User: The target is bacterial ribosome-binding factor A, with this sequence: MRSYKRTDRIASLIKQAMSEIFLYEVHDPKIQAAIVSHVIVTPDIGLARIYVRTMLHADEEQRLALLEELANHKGFLRAAMAKKINLMRAPRLEFYFDDFQDEVARIDELLAKLNAPDGFHND

The starting nanobody, numbered sequentially along its chain, is: QVQLQESGGGLVQPGGSLRLSCAASGSVSRIVTMGWYRQPPGKQREWVATISRGGSADYADSVKGRFAISRDNAKNTVYLQMNDLKPEDTAVYYCNAQLARGPSWGQGTQVTVSS

Folding the sequences together gives this model.
């Protein structure tokens, strides 16, 4: 009856907890600069997908470096999150980069290229 | 674009062992983690094990102590050593690579544990 509301509530709690952990409990500058965009929790509460971004534009190398550092800290992050939100069985964490704004910009760039005057060359 | 090719599946008796391999090709520099999922007959796909580029491994509770994930970064290949296999380990095993925006999947390899 309340499973979808429970997963939404847990996702919100995880987002808040993870944001605080990134800022105050991890001593890695890449992670401290990360922003939690949104969290999706599976119905069985076994997995939390955590989407992150940075305040400034991140190139591919910077995105991979951030995700690698998050993956290397996954055990600590999971334990710290479980403690903050008082879950007996914390969900497993997966981290993804939220590049929605970059996709919109790329689509706009591709559209501009389709409308470009003759003589424009991409080498 | 990452292509994943699994191998090593087969039929094995309870208590037996199998070693799965998954070779990655294509844009392999874009891979964050690699791992294994499985889909038992008539059930949802479930996570088995993950390993980071740095070698940090994590396991589902149901396989801890019996399965070991490892990787060879030079070959862009991950391995799943499965020991003390049980009938409930019967599933199609899928290799997974986590990219920045989402996963890439292999085609799967069948593991059947039956006497």
């Amino acid at each position: 009856m309340r499973s979808y509301k429970r997963t939404d509530r847990i996702a919100s709690l995880i987002k808040q907890a993870m944001s605080e952990i990134f800022l105050y409990e991890v001593h890695d500058p890449k992670i401290q600069a990360a922003i939690v965009s949104h969290v999706i929790v599976t119905p069985d509460i076994g997995l939390a997908r955590i989407y992150v971004r940075t305040m400034l534009h991140a190139d591919e190398e910077q995105r991979l470096a951030l995700l690698e550092e998050l993956a290397n800290h996954k055990g600590f992050l999971r334990a710290a999150m479980a403690k903050k939100i008082n879950l007996m069985r914390a969900p497993r964490l997966e981290f993804y980069f939220d590049d929605f704004q970059d996709e919109v910009a790329r689509i706009d760039e591709l559209l501009a290229k389709l409308n470009a005057p003759d003589g424009f060359h991409n080498d | 674009q990452v292509q994943l090719q699994e191998s090593g599946g087969g039929l094995v008796q309870p208590g037996g062992s199998l070693r799965l391999s998954c070779a990655a090709s294509g844009s392999v520099s874009r891979i964050v983690t690699m791992g294994w999922y499985r889909q038992p007959p008539g059930k949802q796909r479930e996570w088995v094990a993950t390993i980071s580029r740095g070698g940090s491994a994590d396991y589902a509770d149901s396989v801890k102590g019996r399965f070991a994930i490892s990787r060879d970064n030079a070959k862009n290949t991950v391995y799943l050593q499965m020991n003390d296999l049980k009938p409930e380990d019967t599933a199609v095993y899928y290799c997974n690579a986590q990219l920045a925006r989402g996963p890439s999947w292999g085609q799967g390899t069948q593991v059947t544990v039956s006497s």

Advisor: All structures and binding effects discussed here are inferred by computation, not observed in experiments.

User: Is this binder improved by A100F/R101S, in CDR3?

Advisor: It appears not; predicted binding worsens. The binder's Ala100 makes a backbone hydrogen bond with target strand residue Phe97, and its Arg101 forms a salt bridge with target Asp99. The mutant has no reliable pose, so either the bulky ring or the lost charge could be responsible.

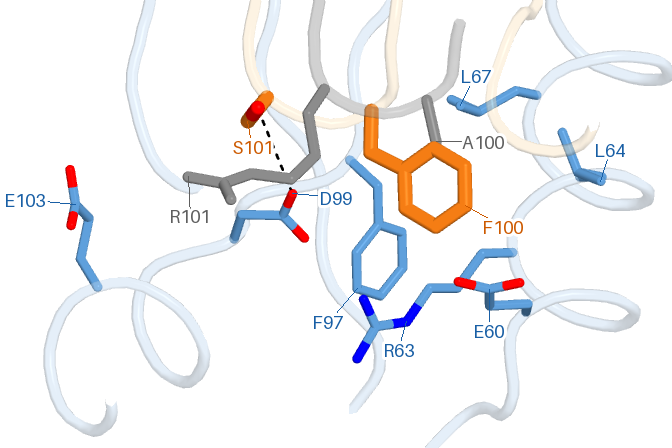
A100F/R101S near target Phe97 and Asp99, with old side chains gray, new ones orange and target residues blue. Dashes in these pictures mark polar contacts in a single prediction; some don't hold up in repeat predictions, and the text doesn't count them.

User: What's the effect of R101Y/G102S on binding?

Advisor: Positive, as predicted. Binder Tyr101 trades the salt bridge for hydrogen bonds to target Arg63 and Asp102 and packing against Phe97, Asp99 and Asp102. A ring with a polar tip plausibly suits this mixed surface. Binder Ser102, like glycine, only grazes target Tyr96, while framework Asp61 gains a salt bridge with target Arg89. This becomes the working design.

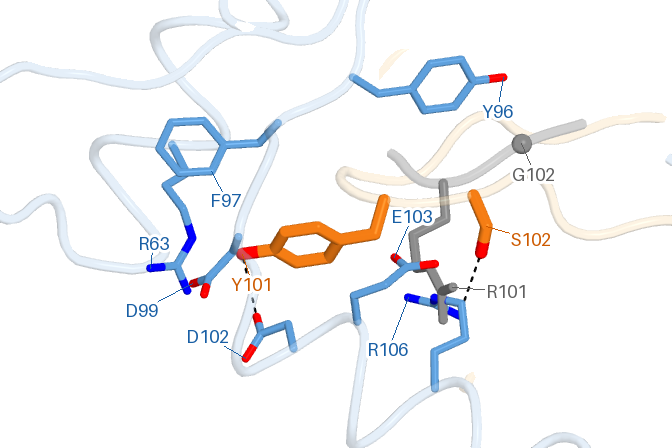
R101Y/G102S with target Arg63, Phe97, Asp99 and Asp102.

User: Is Q98R/S102N expected to be affinity-enhancing or affinity-reducing?

Advisor: Expected to be strongly reducing, with no dependable pose. In CDR3, Gln98 hydrogen-bonds to the backbone of target Phe95 and lies against Tyr96. Arginine may fit poorly at this strand edge, though the peripheral Ser102 changes too.

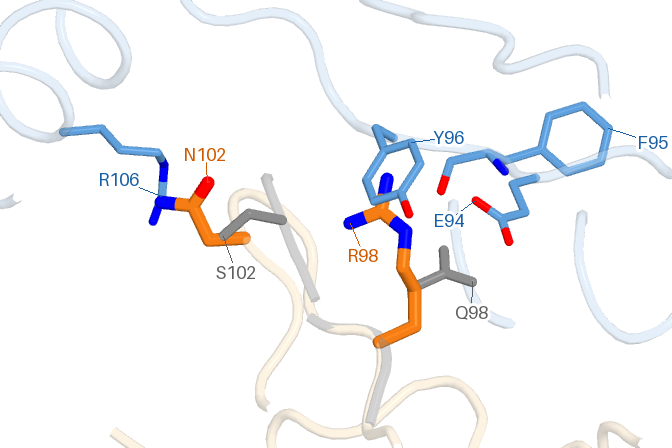
Q98R/S102N laid onto the working design's pose, near target Phe95 and Tyr96.

User: Is binding worse or better with A100G/Y101R?

Advisor: Much worse, by prediction, and the pose is uncertain. Glycine may loosen the backbone that pairs with target Phe97, while arginine removes the ring resting on that residue.

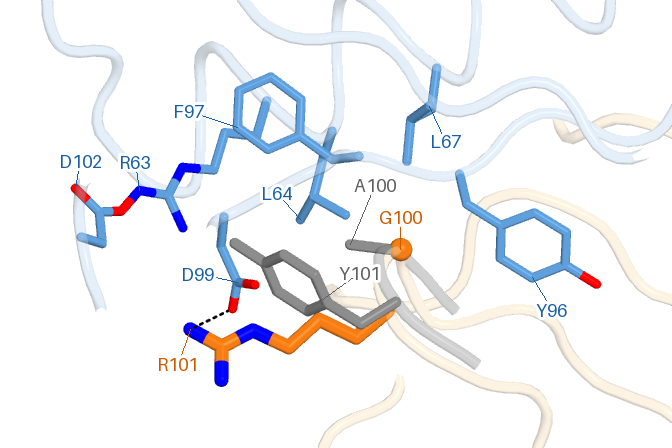
A100G/Y101R near target Arg63, Phe97 and Asp99.

User: Does Q98M/Y101N improve the binder?

Advisor: It appears not; modelled binding worsens. Binder Met98 still lies against target Tyr96 but loses the hydrogen bond to Phe95, and the shorter Asn101 makes no lasting contact. The pose shifts: the binder's Ser52 gains contact with target Ala71 and Asn72, but its Tyr37 and Ala100 lose their bonds to target Glu94 and Phe97. The grip on the strand seems to loosen.

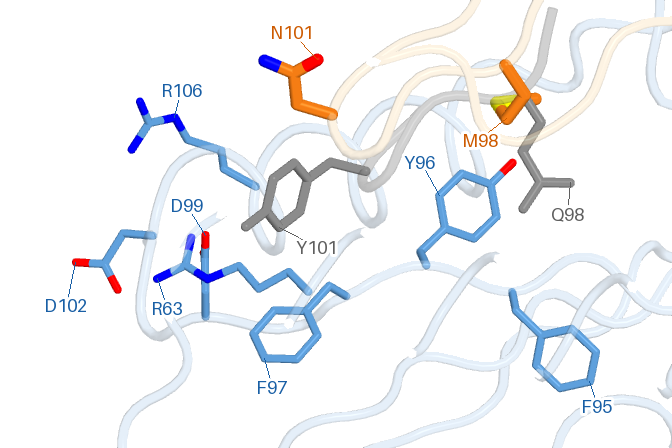
Q98M/Y101N with target Phe95, Tyr96 and Phe97.

User: What's the effect of R30V/D58M?

Advisor: Strongly negative in the prediction, with no trustworthy pose. Valine cannot reproduce the salt bridge from Arg30, in CDR1, to target helix residue Glu60. Methionine removes the charge of CDR2's Asp58, which skims target Arg78. Their shares of the loss are unclear.

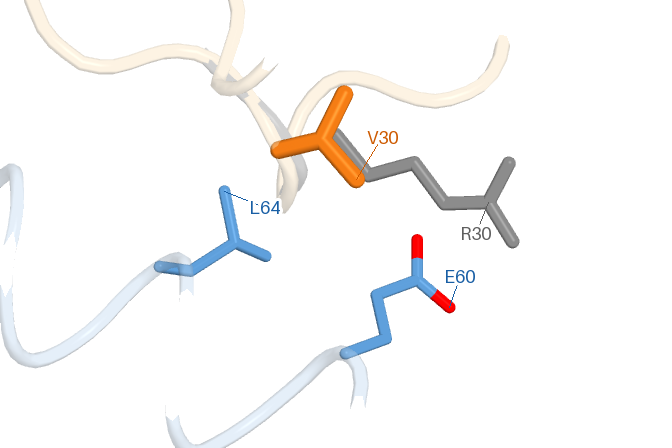
R30V laid onto the working design's pose, beside target Glu60 and Leu64.

User: Should D58E/S102N enhance or reduce affinity?

Advisor: It is expected to enhance it, and both substitutions join the working design. The contacts don't explain why: binder Glu58 brushes target Lys74 instead of Arg78, Asn102 just grazes target Tyr96, and Tyr101 loses its hydrogen bond to target Asp102. Since Asn102 is tolerated here, Q98R is the likelier culprit in Q98R/S102N.

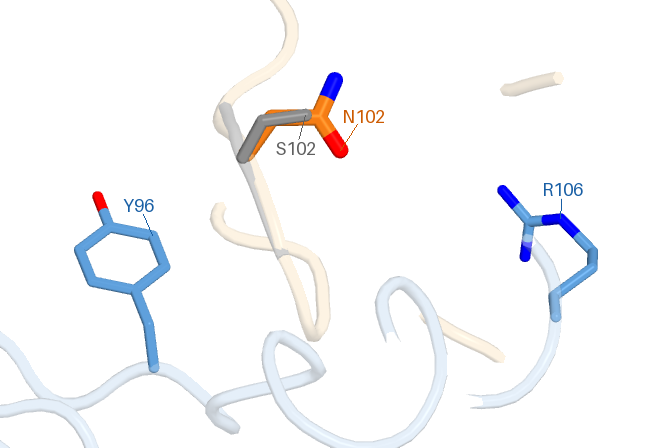
S102N near target Tyr96 and Arg106.

User: Is binding worse or better with S29D/Y101K?

Advisor: Worse, as computed. CDR1 position 29 hardly meets target Leu64 either way. Binder Lys101 touches target Asp99 and forms a salt bridge with Asp102, but gives up Arg63 and Phe97, and binder Val32 loses target Glu68. Charge pairing seems a poor replacement for the ring.

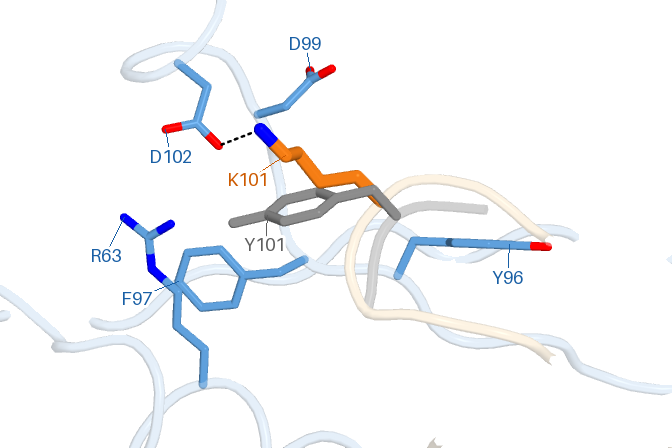
Y101K with target Arg63, Phe97, Asp99 and Asp102.

User: Is the binder improved by S52T/Y101R?

Advisor: Apparently not; predicted binding weakens. In CDR2, Thr52 keeps serine's packing on target Ala71 but loses its hydrogen bond to Asn72. Binder Arg101 retains target Asp99 without Arg63 or Phe97. Either loss could matter.

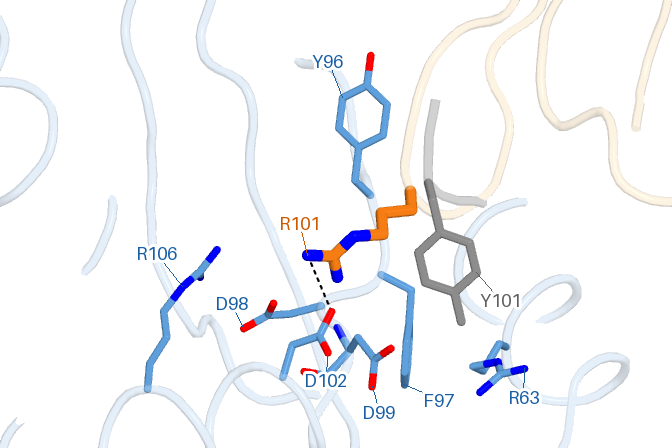
Y101R with target Arg63, Phe97 and Asp99.

User: What's the effect of A100G/Y101R on the current working design?

Advisor: Again strongly negative by prediction, with no convincing pose. Binder Arg101 does less harm alongside S52T, hinting that glycine adds damage, perhaps by making the segment paired with target Phe97 too flexible.

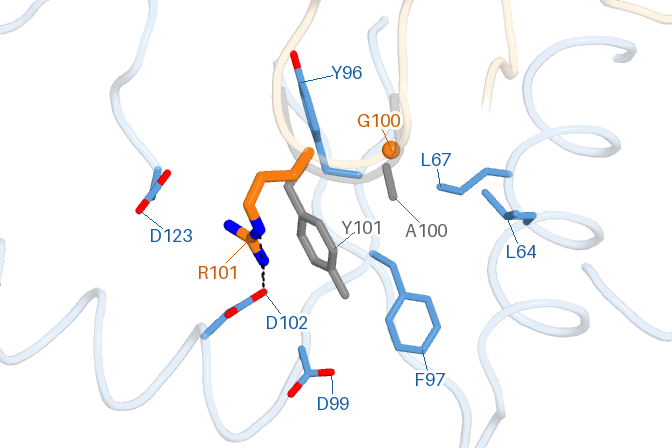
A100G/Y101R near target Leu67, Phe97 and Asp99.

User: Is R30N/S56I expected to enhance or reduce affinity?

Advisor: Expected to do neither, so it is not kept. Binder Asn30 gives up the salt bridge to target Glu60 and most contact with Leu64. In CDR2, Ile56 settles against target Asn72, which serine only skims, and Arg53 gains packing on target Glu68. These changes may cancel, but the bridge looks dispensable.

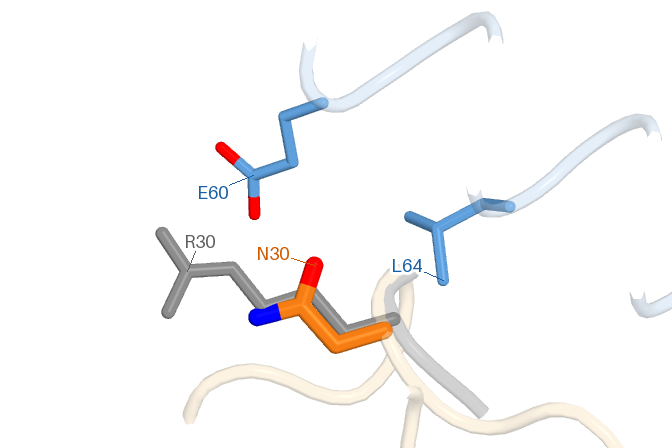
R30N beside target Glu60 and Leu64.

User: Is binding worse or better with S52L/E58Q?

Advisor: Far worse, as modelled, and no clear pose emerges. Leucine lacks the hydroxyl that binder Ser52 offers target Asn72 and may crowd Ala71. Glutamine also removes a negative charge near target Lys74, so the cause remains open.

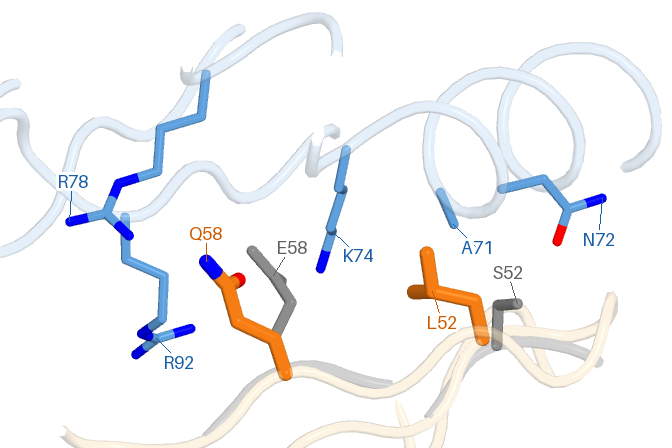
S52L/E58Q laid onto the working design's pose, near target Ala71, Asn72 and Lys74.

User: Does V32A/Y101F improve the binder?

Advisor: It appears not; predicted binding falls sharply and the pose is unreliable. Alanine shrinks CDR1's Val32, which rests on target Leu67 and Glu68. Phenylalanine lacks the hydroxyl through which binder Tyr101 bonds to target Arg63. Either seemingly mild trimming could be costly.

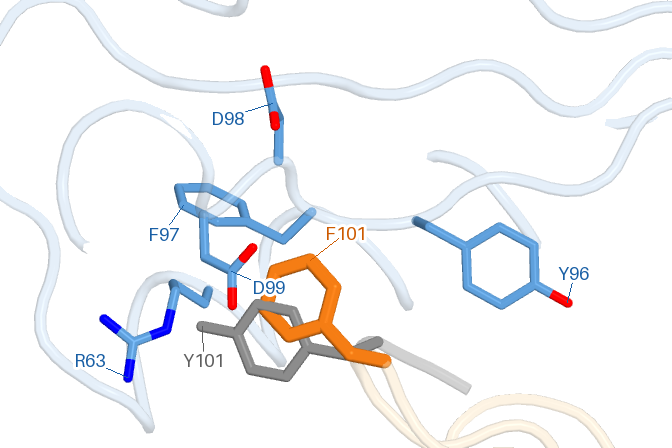
Y101F laid onto the working design's pose, near target Arg63 and Phe97.

User: What's the effect of R30K/A100K?

Advisor: Negative, computationally. Binder Lys100 keeps the backbone bond to target Phe97, lies against Glu60, Arg63, Leu64 and Leu67, and takes over the Glu60 salt bridge that Lys30 drops. Binder Tyr101 also bonds to target Glu60. The added contacts don't explain the decline, though placing a charge beside leucines and an arginine may carry a cost.

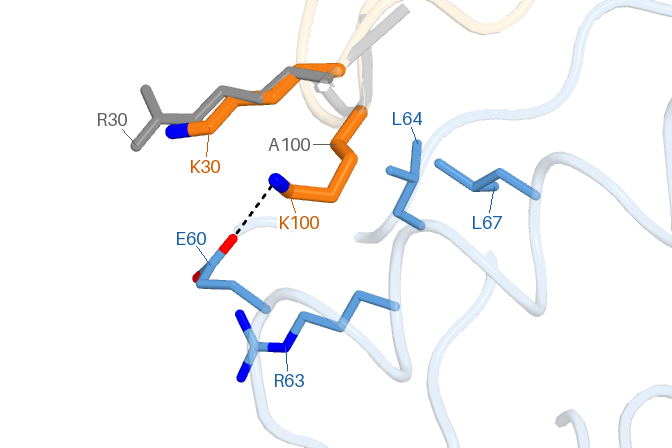
R30K/A100K with target Glu60, Arg63, Leu64 and Leu67.

User: Should V32L/R53K enhance or reduce affinity?

Advisor: It is expected to reduce it. Binder Leu32 adds target Leu64 to valine's contacts, but Lys53 fails to keep arginine's salt bridge with target Glu68, and framework Tyr37 loses its hydrogen bond to target Arg92. The polar losses may outweigh the extra packing.

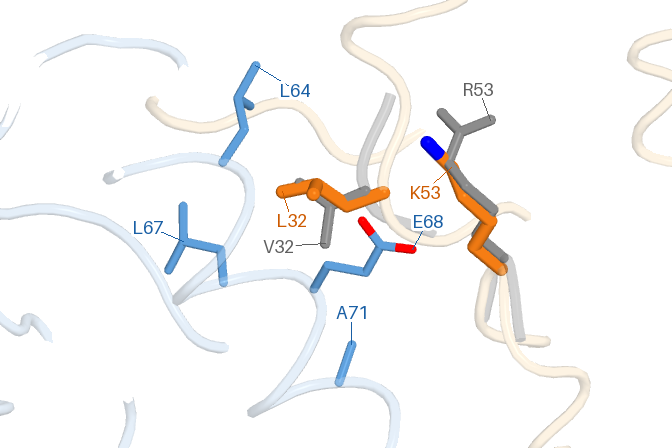
V32L/R53K with target Leu64, Leu67 and Glu68.

User: Is binding worse or better with A100M/P103D?

Advisor: Much better, by prediction. Binder Met100 keeps the backbone bond to target Phe97 and nestles against Glu60, Arg63, Leu64, Leu67 and Phe97. Flexible and uncharged, it plausibly suits this partly greasy patch better than lysine. In CDR3, Pro103 only brushes target Tyr96, whereas Asp103 hydrogen-bonds to it and forms a salt bridge with target Lys113, packing against both. Binder Tyr101 gains target Asp98, while Arg30 loses packing on target Glu60. Both substitutions join the working design, their contributions unseparated.

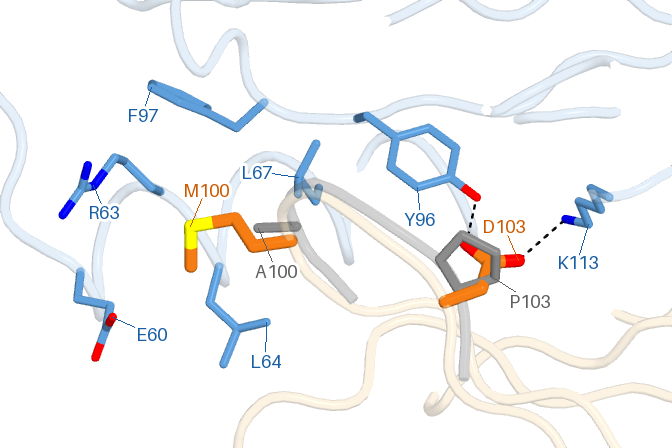
A100M/P103D, with the old binder laid onto the new pose, near target Leu67, Tyr96, Phe97 and Lys113.

User: Is the binder improved by Q98L/D103A?

Advisor: It appears not; computed binding worsens. Binder Leu98 touches target Glu94 in place of Phe95 and Tyr96, and Ala103 lets go of target Tyr96 and Lys113. Both sites seem to prefer polar side chains.

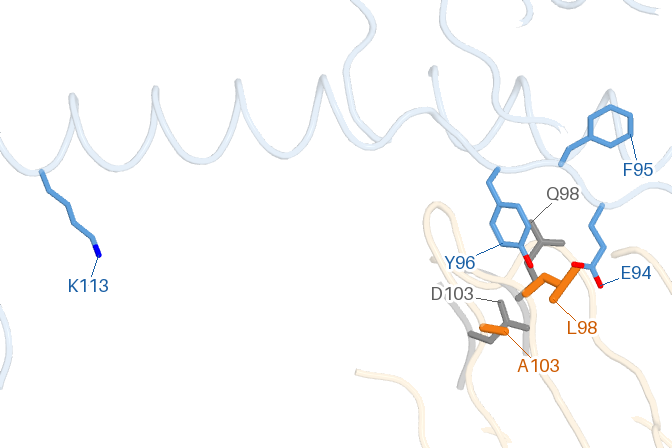
Q98L/D103A with target Glu94, Phe95, Tyr96 and Lys113.

User: Which design is best overall?

Advisor: The one carrying D58E/A100M/R101Y/G102N/P103D, predicted to bind far better than the start, with a confidently modelled interface: QVQLQESGGGLVQPGGSLRLSCAASGSVSRIVTMGWYRQPPGKQREWVATISRGGSAEYADSVKGRFAISRDNAKNTVYLQMNDLKPEDTAVYYCNAQLMYNDSWGQGTQVTVSS

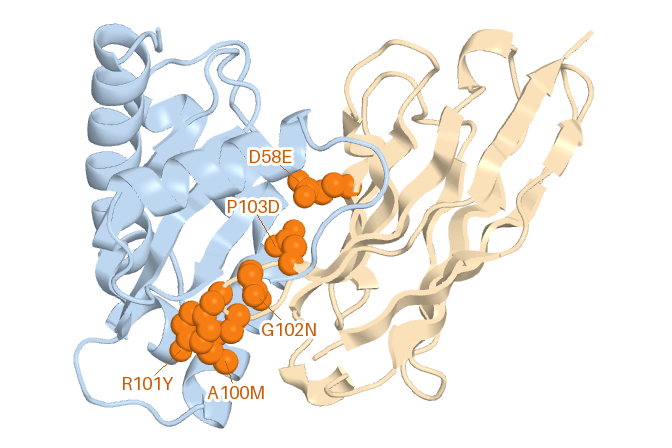
The final complex, with the target pale blue, the binder pale orange and side chains differing from the start as orange spheres.

User: What does this target want from a binder?

Advisor: The predictions favor a CDR3 that follows the target's Phe95–Phe97 strand and reaches the neighboring helix. That means binder Gln98 bonding to the strand's backbone, a flexible nonpolar Met100 against target Leu64 and Leu67, Tyr101 spanning target Phe97 and Arg63, and an acidic Asp103 meeting target Tyr96 and Lys113.

Along the helix, they favor binder Val32 on target Leu67, Arg53 paired with target Glu68, and a small hydrogen-bonding Ser52 at target Asn72. An acidic binder Glu58 sits by target Lys74, and framework Tyr37, Trp47 and Trp105 support the interface at target Glu94, Arg92 and Lys113. Binder Arg30 appears more negotiable.

They disfavor replacing the binder's Gln98 or Tyr101, enlarging Ser52, resizing Val32, or putting glycine, phenylalanine or lysine at position 100. Every substitution comes paired with another, so these preferences remain inferences.